# Antibody Fv variants against a HicA family toxin

The target is a bacterial addiction module toxin of the HicA family.

Target sequence: MPSLPVISASDAVRALQRLGFIVVRQRGSHIILRKGSQGCVVPNHREIKTGTLAGLLKQGGVSISDFINALSS

Starting Fv, numbered sequentially along each chain: VH: QVQLVQSGAEVKKPGSSVKVSCKASGGTSTNYTDSWVRQAPGQGLEYLGEVDNENGIENYNKKFKGRVTITADKSTSTAYMELSSLRSEDTAVYYCARTNHPLEEELGPFQYWGQGTMVTVSS VL: DVVMTQSPLSLPVTLGQPASISCRSSQSLVNIQGGNQLNWFQQRPGQSPRRLIYKVSTRSSGVPDRFSGSGSGTDFTLKISRVEAEDVGVYYCMQYLLDPYTFGQGTKLEIK

Computed backbone of the complex, before any changes:
């Protein structure tokens, strides 16, 4: 299983957008995204801890491999 | 057209807690954020925190460090703010505010405001 | 915490004349989408605050078009093109990009 990198909120949002998510709002330090009925919340940090990133991907129904592929595109 | 109606004024002793309610009516939005702000007599506005009911995210002003708890009852469209370990400097008007979250539009916070609840802390 | 600094703090204005209130933030208020997270509120004497403007320049429902907002980054301005008696009150800017949300000190608008 590929391991998640330490990345910025900007990188995470860009990858999620490539996977069909849209940013619907930003409130304080949180960026809220939706894809149909699925949603996830990205903390607006320069470095997102890998555990936090894994959790938000699970929330959004996004596999780690699909996410890593979207980061590389 | 959301209307927010808050519970009545409270007089409290130092060390106690207060729980203020905020009931919304007139709106049909299923997703919203409930926020709380206070204003000491003759002073400016101070943010306490908020809860986004769509995703459950809570944001609290760290100045209050665990003294503030914000909750909501979706079935009655009522938000609550509890402030514990009251001190005299907590004497203020406490306001609730709500922002609806429509699917296609980003609205900024504090779209609607309650009438305010005076909380007086004195011995 | 992001510091919001308003100028002036007291603003006496003649009826029918324009008014301008400045708000400066200690950090950029630009979010990941490029939008500035800045609101303006009005508090009339004895009343709750009322949101006038969100996202720098978008008027809230029911706010007269004599109110306008502008600015970006760290410098923002609220303008009233012609002051009316009902505009008396205290005006606050607020940033909502970073936690906690913070308000300016307020600008008290009075008719002279």
């Amino acid at each position: 299983m590929p391991s998640l990198p330490v990345i910025s909120a900007s990188d995470a949002v860009r990858a999620l957008q490539r996977l069909g998510f849209i940013v619907v709002r930003q409130r304080g330090s949180h960026i809220i995204l939706r894809k149909g009925s699925q949603g996830c919340v990205v903390p607006n940090h320069r470095e997102i801890k890998t555990g936090t990133l894994a959790g938000l991907l699970k929330q959004g129904g996004v596999s780690i491999s699909d996410f890593i592929n979207a980061l590389s595109s | 057209q959301v209307q927010l109606v808050q519970s009545g004024a409270e007089v409290k002793k130092p060390g106690s807690s207060v729980k203020v309610s905020c009931k919304a009516s007139g709106g049909t939005s299923t997703n919203y954020t409930d926020s709380w702000v206070r204003q000491a007599p003759g002073q400016g506005l101070e943010y306490l925190g908020e809860v986004d009911n769509e995703n459950g995210i809570e944001n609290y002003n760290k100045k209050f460090k665990g003294r503030v708890t914000i909750t909501a009852d979706k079935s009655t469209s009522t938000a609550y703010m509890e402030l514990s370990s009251l001190r005299s400097e907590d004497t203020a008007v406490y306001y609730c505010a709500r922002t609806n979250h429509p699917l296609e539009e980003e609205l900024g916070p504090f779209q609607y405001w309650g009438q305010g609840t005076m909380v007086t802390v004195s011995s | 915490d992001v510091v919001m600094t308003q100028s002036p703090l007291s603003l006496p204005v003649t009826l029918g004349q324009p008014a301008s209130i400045s708000c400066r933030s200690s950090q950029s208020l630009v979010n990941i989408q490029g939008g500035n997270q800045l609101n303006w509120f009005q508090q009339r004497p004895g009343q709750s605050p009322r949101r006038l403007i969100y996202k720098v320049s978008t008027r809230s429902s029911g706010v007269p078009d004599r109110f306008s907002g502008s600015g970006s980054g760290t410098d923002f301005t609220l303008k009233i093109s012609r002051v009316e008696a009902e505009d008396v009150g205290v005006y606050y800017c607020m940033q909502y990009l970073l936690d906690p949300y913070t308000f300016g000190q307020g600008t008290k608008l009075e008719i002279k």

All structures and binding effects here are computed rather than measured, and may be mistaken.

## CDR-H2 and CDR-L1 on the target's strands

Round 1. With VH N55F, the binder is predicted to bind much more strongly. The asparagine in CDR-H2 touches only target V41, whereas phenylalanine spreads across target I32, G39 and V41. Nearby, VH I57 also reaches target I32. The ring probably covers this nonpolar patch better than a small polar amide can. This variant becomes the template, the running best on which further mutations are made.

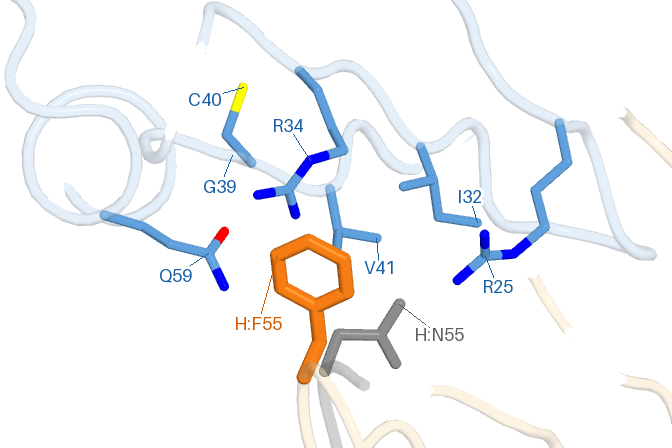
VH N55F near target I32, G39 and V41, with the old side chain gray, the new one orange and target residues blue. Here and below, any dashes link polar atoms that lie close in one sampled model; the description keeps to bonds found in a majority of the models.

Round 2. After VL I32W + VL Q33Y, the predicted affinity is lower. In CDR-L1, tryptophan keeps the isoleucine's contacts with target S10, V13 and I31 and adds target V23, but the backbone hydrogen bond to target Q26 disappears. Tyrosine gives up the glutamine's contact with target V23 and finds no steady partner. The aromatics may be too bulky for the loop to sit properly, though neither can be blamed alone. The template stays.

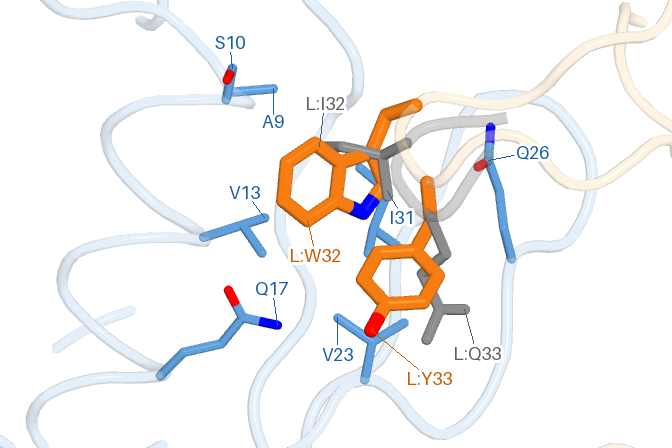
VL I32W + VL Q33Y with target S10, V13, V23, Q26 and I31.

Round 3. If the binder undergoes VH D52Y, its complex is expected to form far less readily. The CDR-H2 aspartate forms a salt bridge with target R25; tyrosine instead lies against target R27 and I32. Neighboring VH E54 loses its own bridge to target R25 as well. The added surface contact apparently cannot replace charge pairing at this arginine, and the template keeps the aspartate.

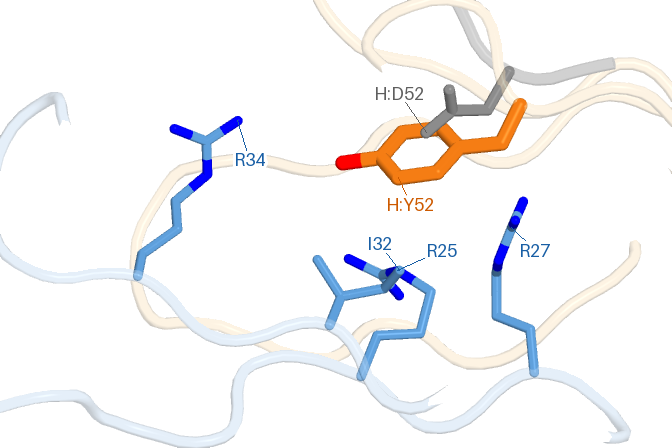
VH D52Y among target R25, R27, I32 and R34.

Round 4. The mutation VL Q33P is classed as affinity-reducing in the prediction. Proline touches target V23 just as glutamine does, and the only contact lost is between VL Y96 and target R27. The local contacts do not explain the result, although proline may constrain the loop unfavorably. The mutation is dropped.

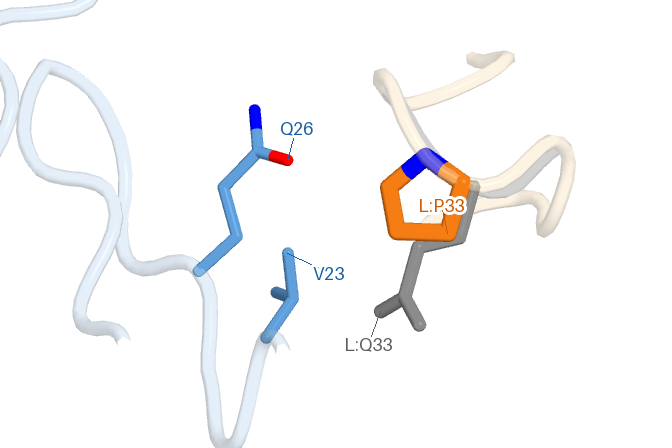
VL Q33P beside target V23 and Q26.

Round 5. With VH F55H, the binder is predicted to bind much less strongly. Histidine retains target V41 but lets go of target I32 and G39, leaving the same footprint as the original asparagine. A ring alone therefore seems insufficient: the patch appears to prefer the larger, less polar phenylalanine, which stays in the template.

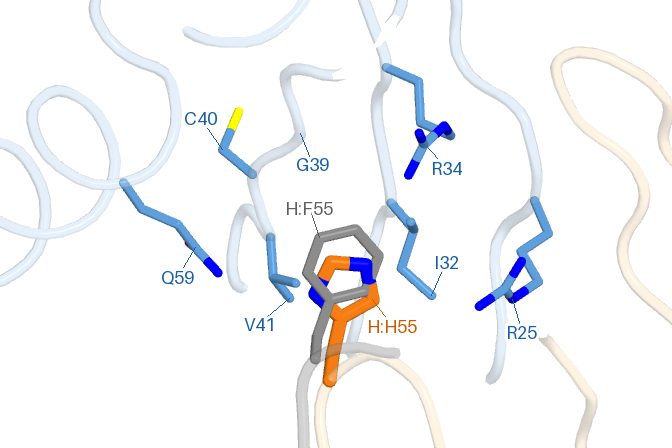
VH F55H with target I32, G39 and V41.

## Around target R25, Q26 and R27

Round 6. After VL Q37N + VL L98H, the computed affinity is higher. The shorter asparagine keeps the hydrogen bond to the backbone of target Q26 while giving up glutamine's packing there. VL position 98, in CDR-L3, only grazes target G28 with either side chain. Around them, VL N31 and VL L97 now meet target Q26, and VL Q33 gains a hydrogen bond to the backbone of target V23. The VL loops may settle more closely, but the credit cannot be divided. Both mutations enter the template.

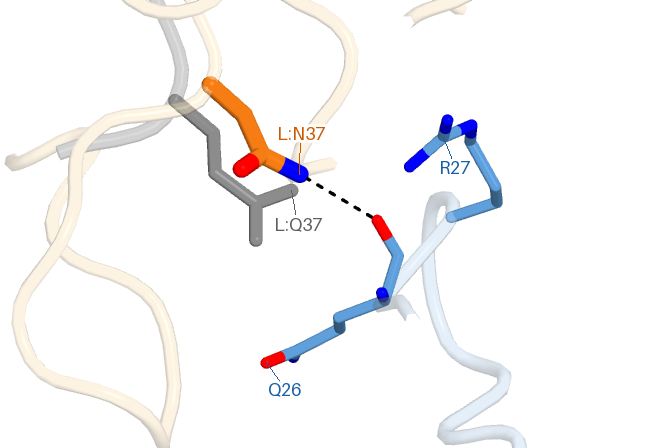
VL Q37N beside target Q26 and R27.

Round 7. If the binder undergoes VH E106D, its complex is expected to form more readily. In this template, either acid in CDR-H3 rests against target R25 and forms a salt bridge with target R27. VH E104 gains contact with target V24, while VH F55 loses target Q59 and VL N31 loses target Q26. The contacts offer no clear explanation; perhaps the shorter side chain makes the same charge pair with a better loop fit. The aspartate is carried forward.

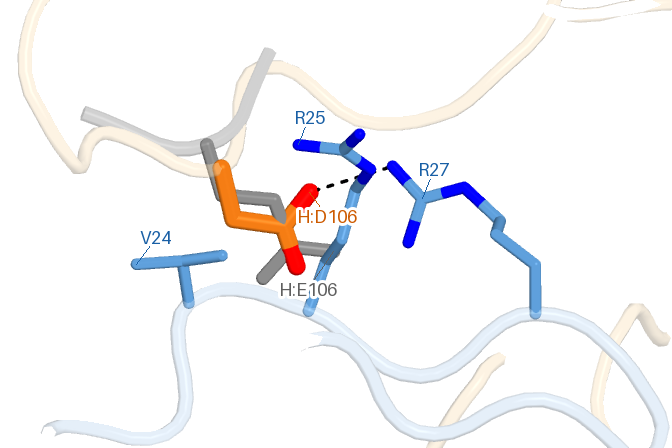
VH E106D with target V24, R25 and R27.

Round 8. The mutation VH H101Q is predicted to be roughly affinity-neutral. Glutamine preserves the histidine's contact with target R25 and adds a hydrogen bond to it, while VH E104 slips off target V24. The new bond may merely offset that loss or the cost of displacing water. The template retains histidine.

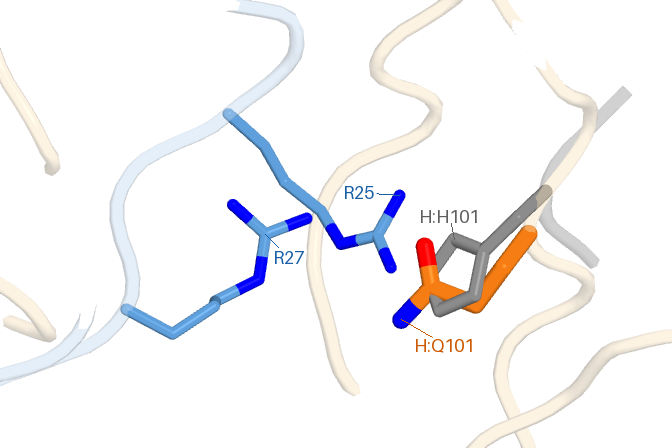
VH H101Q near target R25 and R27.

Round 9. With VH D106I, modelled binding is much weaker. Isoleucine leans on target V24, abandoning the aspartate's contact with target R25 and its salt bridge with target R27. VH E50 picks up a bridge to that arginine without rescuing the result. Charge at VH position 106 thus appears more useful than nonpolar contact, and the template is unchanged.

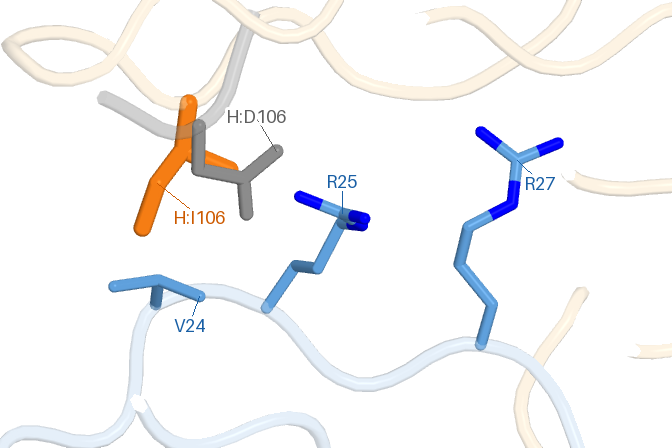
VH D106I with target V24, R25 and R27.

Round 10. After VH E54R, the predicted affinity is far lower. Glutamate bridges target R25 and R34, whereas arginine only hydrogen-bonds to the backbone of target S37. The binder shifts position, with VH F55 and VH I57 both leaving target I32. Repulsion from the target's arginines plausibly dislodges CDR-H2 and its nonpolar contacts. The glutamate stays.

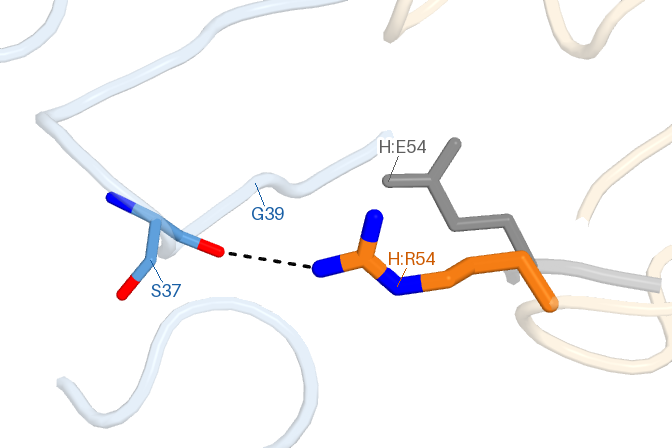
VH E54R near target S37 and G39, with the old binder laid onto the new pose.

Round 11. If the binder undergoes VH P109W, its complex is expected to form far less readily. The CDR-H3 proline scarcely reaches target R27, while tryptophan presses against it. That arginine gains a salt bridge with VH E50 but loses the one with VH D106, and VH I57 loses target I32. The bulky ring seems to redirect an arginine that is already well paired. The mutation is set aside.

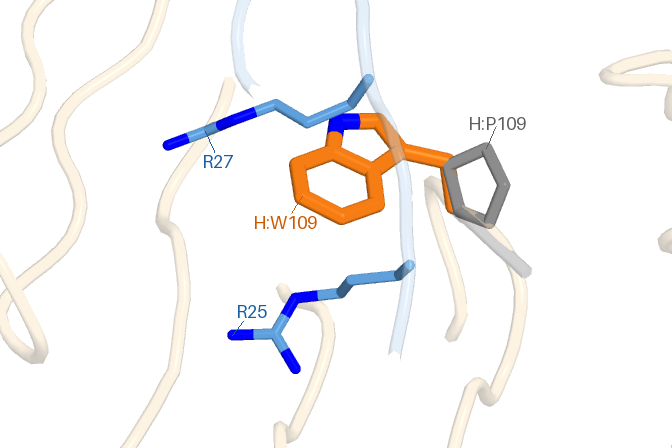
VH P109W beside target R25 and R27.

Round 12. The mutation VH P109Y is computed to be affinity-reducing. Unlike proline, tyrosine both lies against target R27 and hydrogen-bonds to it. The arginine also gains polar partners in VH T33, VH E50 and VH D52. Yet its bridge to VH D106 breaks again, and VH I57 again leaves target I32. The new polar contacts may explain why tyrosine costs less than tryptophan, but the template keeps proline.

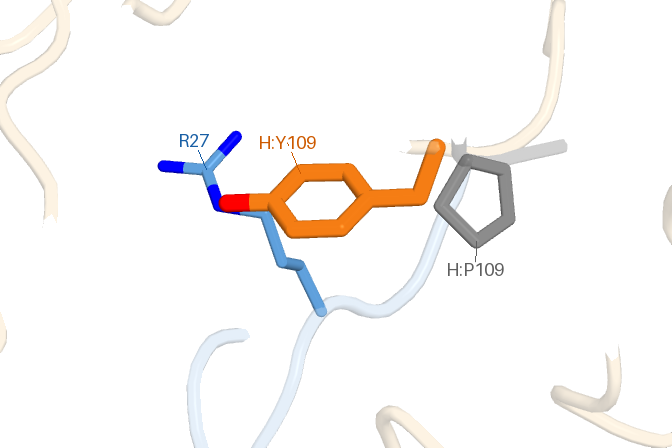
VH P109Y beside target R27.

## The nonpolar patch and target V23 to S29

Round 13. With VH I57L + VH D106E, the binder is predicted to bind less strongly. Leucine holds target H30 and V41 but misses target I32, which the differently branched isoleucine reaches. Glutamate keeps the aspartate's contacts with target R25 and R27, while VH E104 loses target V24. Reversing round 7 probably accounts for at least part of the decline, leaving leucine's share uncertain. Neither mutation is kept.

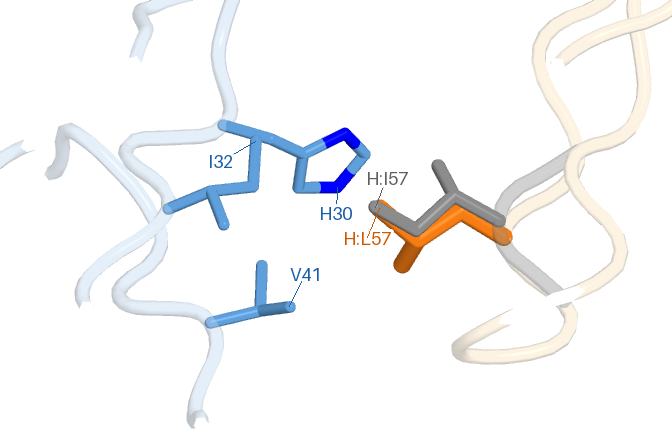
VH I57L with target H30, I32 and V41.

Round 14. After VL N37I, the modelled affinity is far lower. The isoleucine side chain cannot make the asparagine's hydrogen bond to the backbone of target Q26 and hardly meets that residue. VL Q33 also loses its bond to the backbone of target V23. An amide here, whether glutamine or asparagine, seems to fasten CDR-L1 to the strand. The template stays.

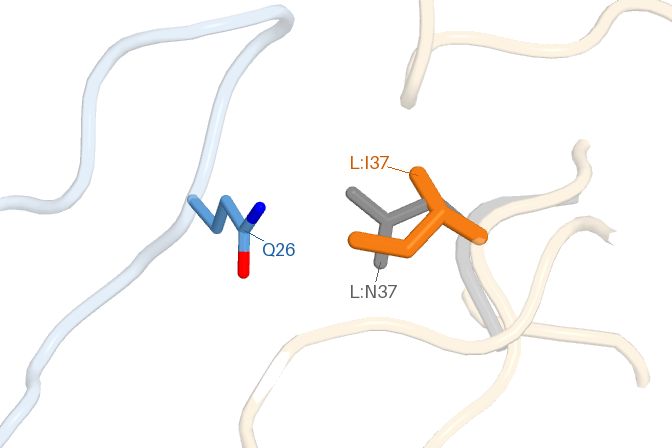
VL N37I beside target Q26.

Round 15. If the binder undergoes VL Q33M + VL L97V, its complex is expected to form about as readily. Methionine keeps contact with target V23 and reaches target R25, at the price of glutamine's hydrogen bond. Valine only brushes target Q26, where leucine makes fuller contact. Gains and losses may cancel, and the pair is not carried forward.

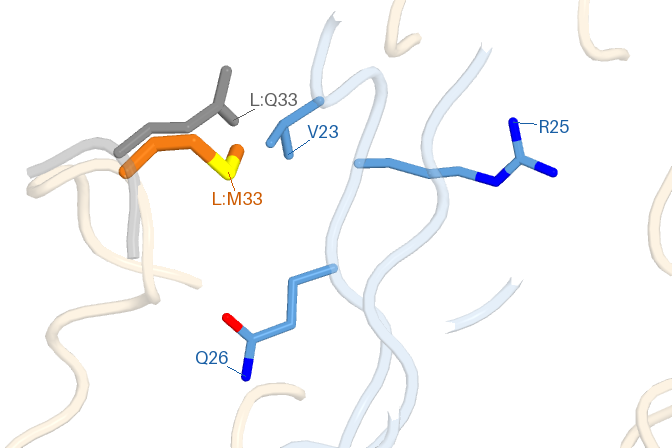
VL Q33M with target V23, R25 and Q26.

Round 16. The pair VH H101K + VL D99S is predicted to be strongly affinity-reducing. Lysine still lies against target R25 but brings a positive charge close to it. Serine loses the aspartate's hydrogen bonds to target S29 and most of its contact with target G28, and the backbone bond between VL Y96 and target G28 also goes. Charge repulsion, a loosened CDR-L3 or both could be responsible. The template is unchanged.

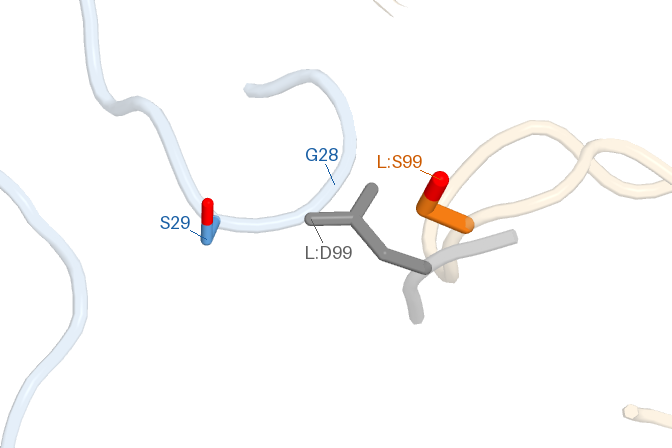
VL D99S beside target G28 and S29.

## The whole interface

The best design is the template from round 7, carrying VH N55F + VH E106D + VL Q37N + VL L98H. It is predicted to bind far better than the starting Fv, and its interface is modelled with confidence.

Final sequence: VH: QVQLVQSGAEVKKPGSSVKVSCKASGGTSTNYTDSWVRQAPGQGLEYLGEVDNEFGIENYNKKFKGRVTITADKSTSTAYMELSSLRSEDTAVYYCARTNHPLEEDLGPFQYWGQGTMVTVSS VL: DVVMTQSPLSLPVTLGQPASISCRSSQSLVNIQGGNNLNWFQQRPGQSPRRLIYKVSTRSSGVPDRFSGSGSGTDFTLKISRVEAEDVGVYYCMQYLHDPYTFGQGTKLEIK

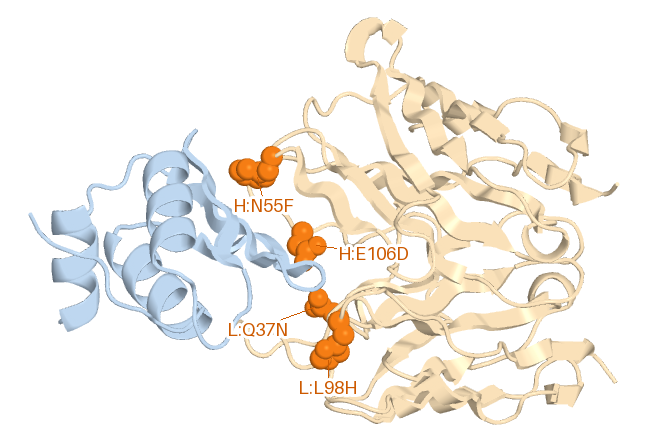
The final complex, with the target pale blue, the binder pale orange and side chains that differ from the start as orange spheres.

The predictions favor a binder that covers the nonpolar patch at target I32 and V41 while pairing acids with the arginines beside it. Phenylalanine is the best residue tried at VH 55, with VH I57 alongside. VH E54 pairs with target R25 and R34, and an acid at VH 106, preferably aspartate, pairs with target R27. Aspartate is also favored over tyrosine at VH 52, although its salt bridge is not among the final contacts.

On the VL side, they favor hydrogen bonds along target V23 to S29: an amide at VL 37, the backbones of VL I32 and VL Y96, and probably aspartate at VL 99. VL I32 also supplies nonpolar contact with target V13 and I31. There is some latitude for glutamine at VH 101, and for methionine at VL 33 together with valine at VL 97.

They disfavor positive charge near the target's arginines, replacing paired acids or the VL 37 amide with hydrophobic side chains, and proline at VL 33 or paired aromatics at VL 32 and 33. Aromatics at VH 109 are also disfavored, even though they add contact with target R27, probably because they disturb a better pairing.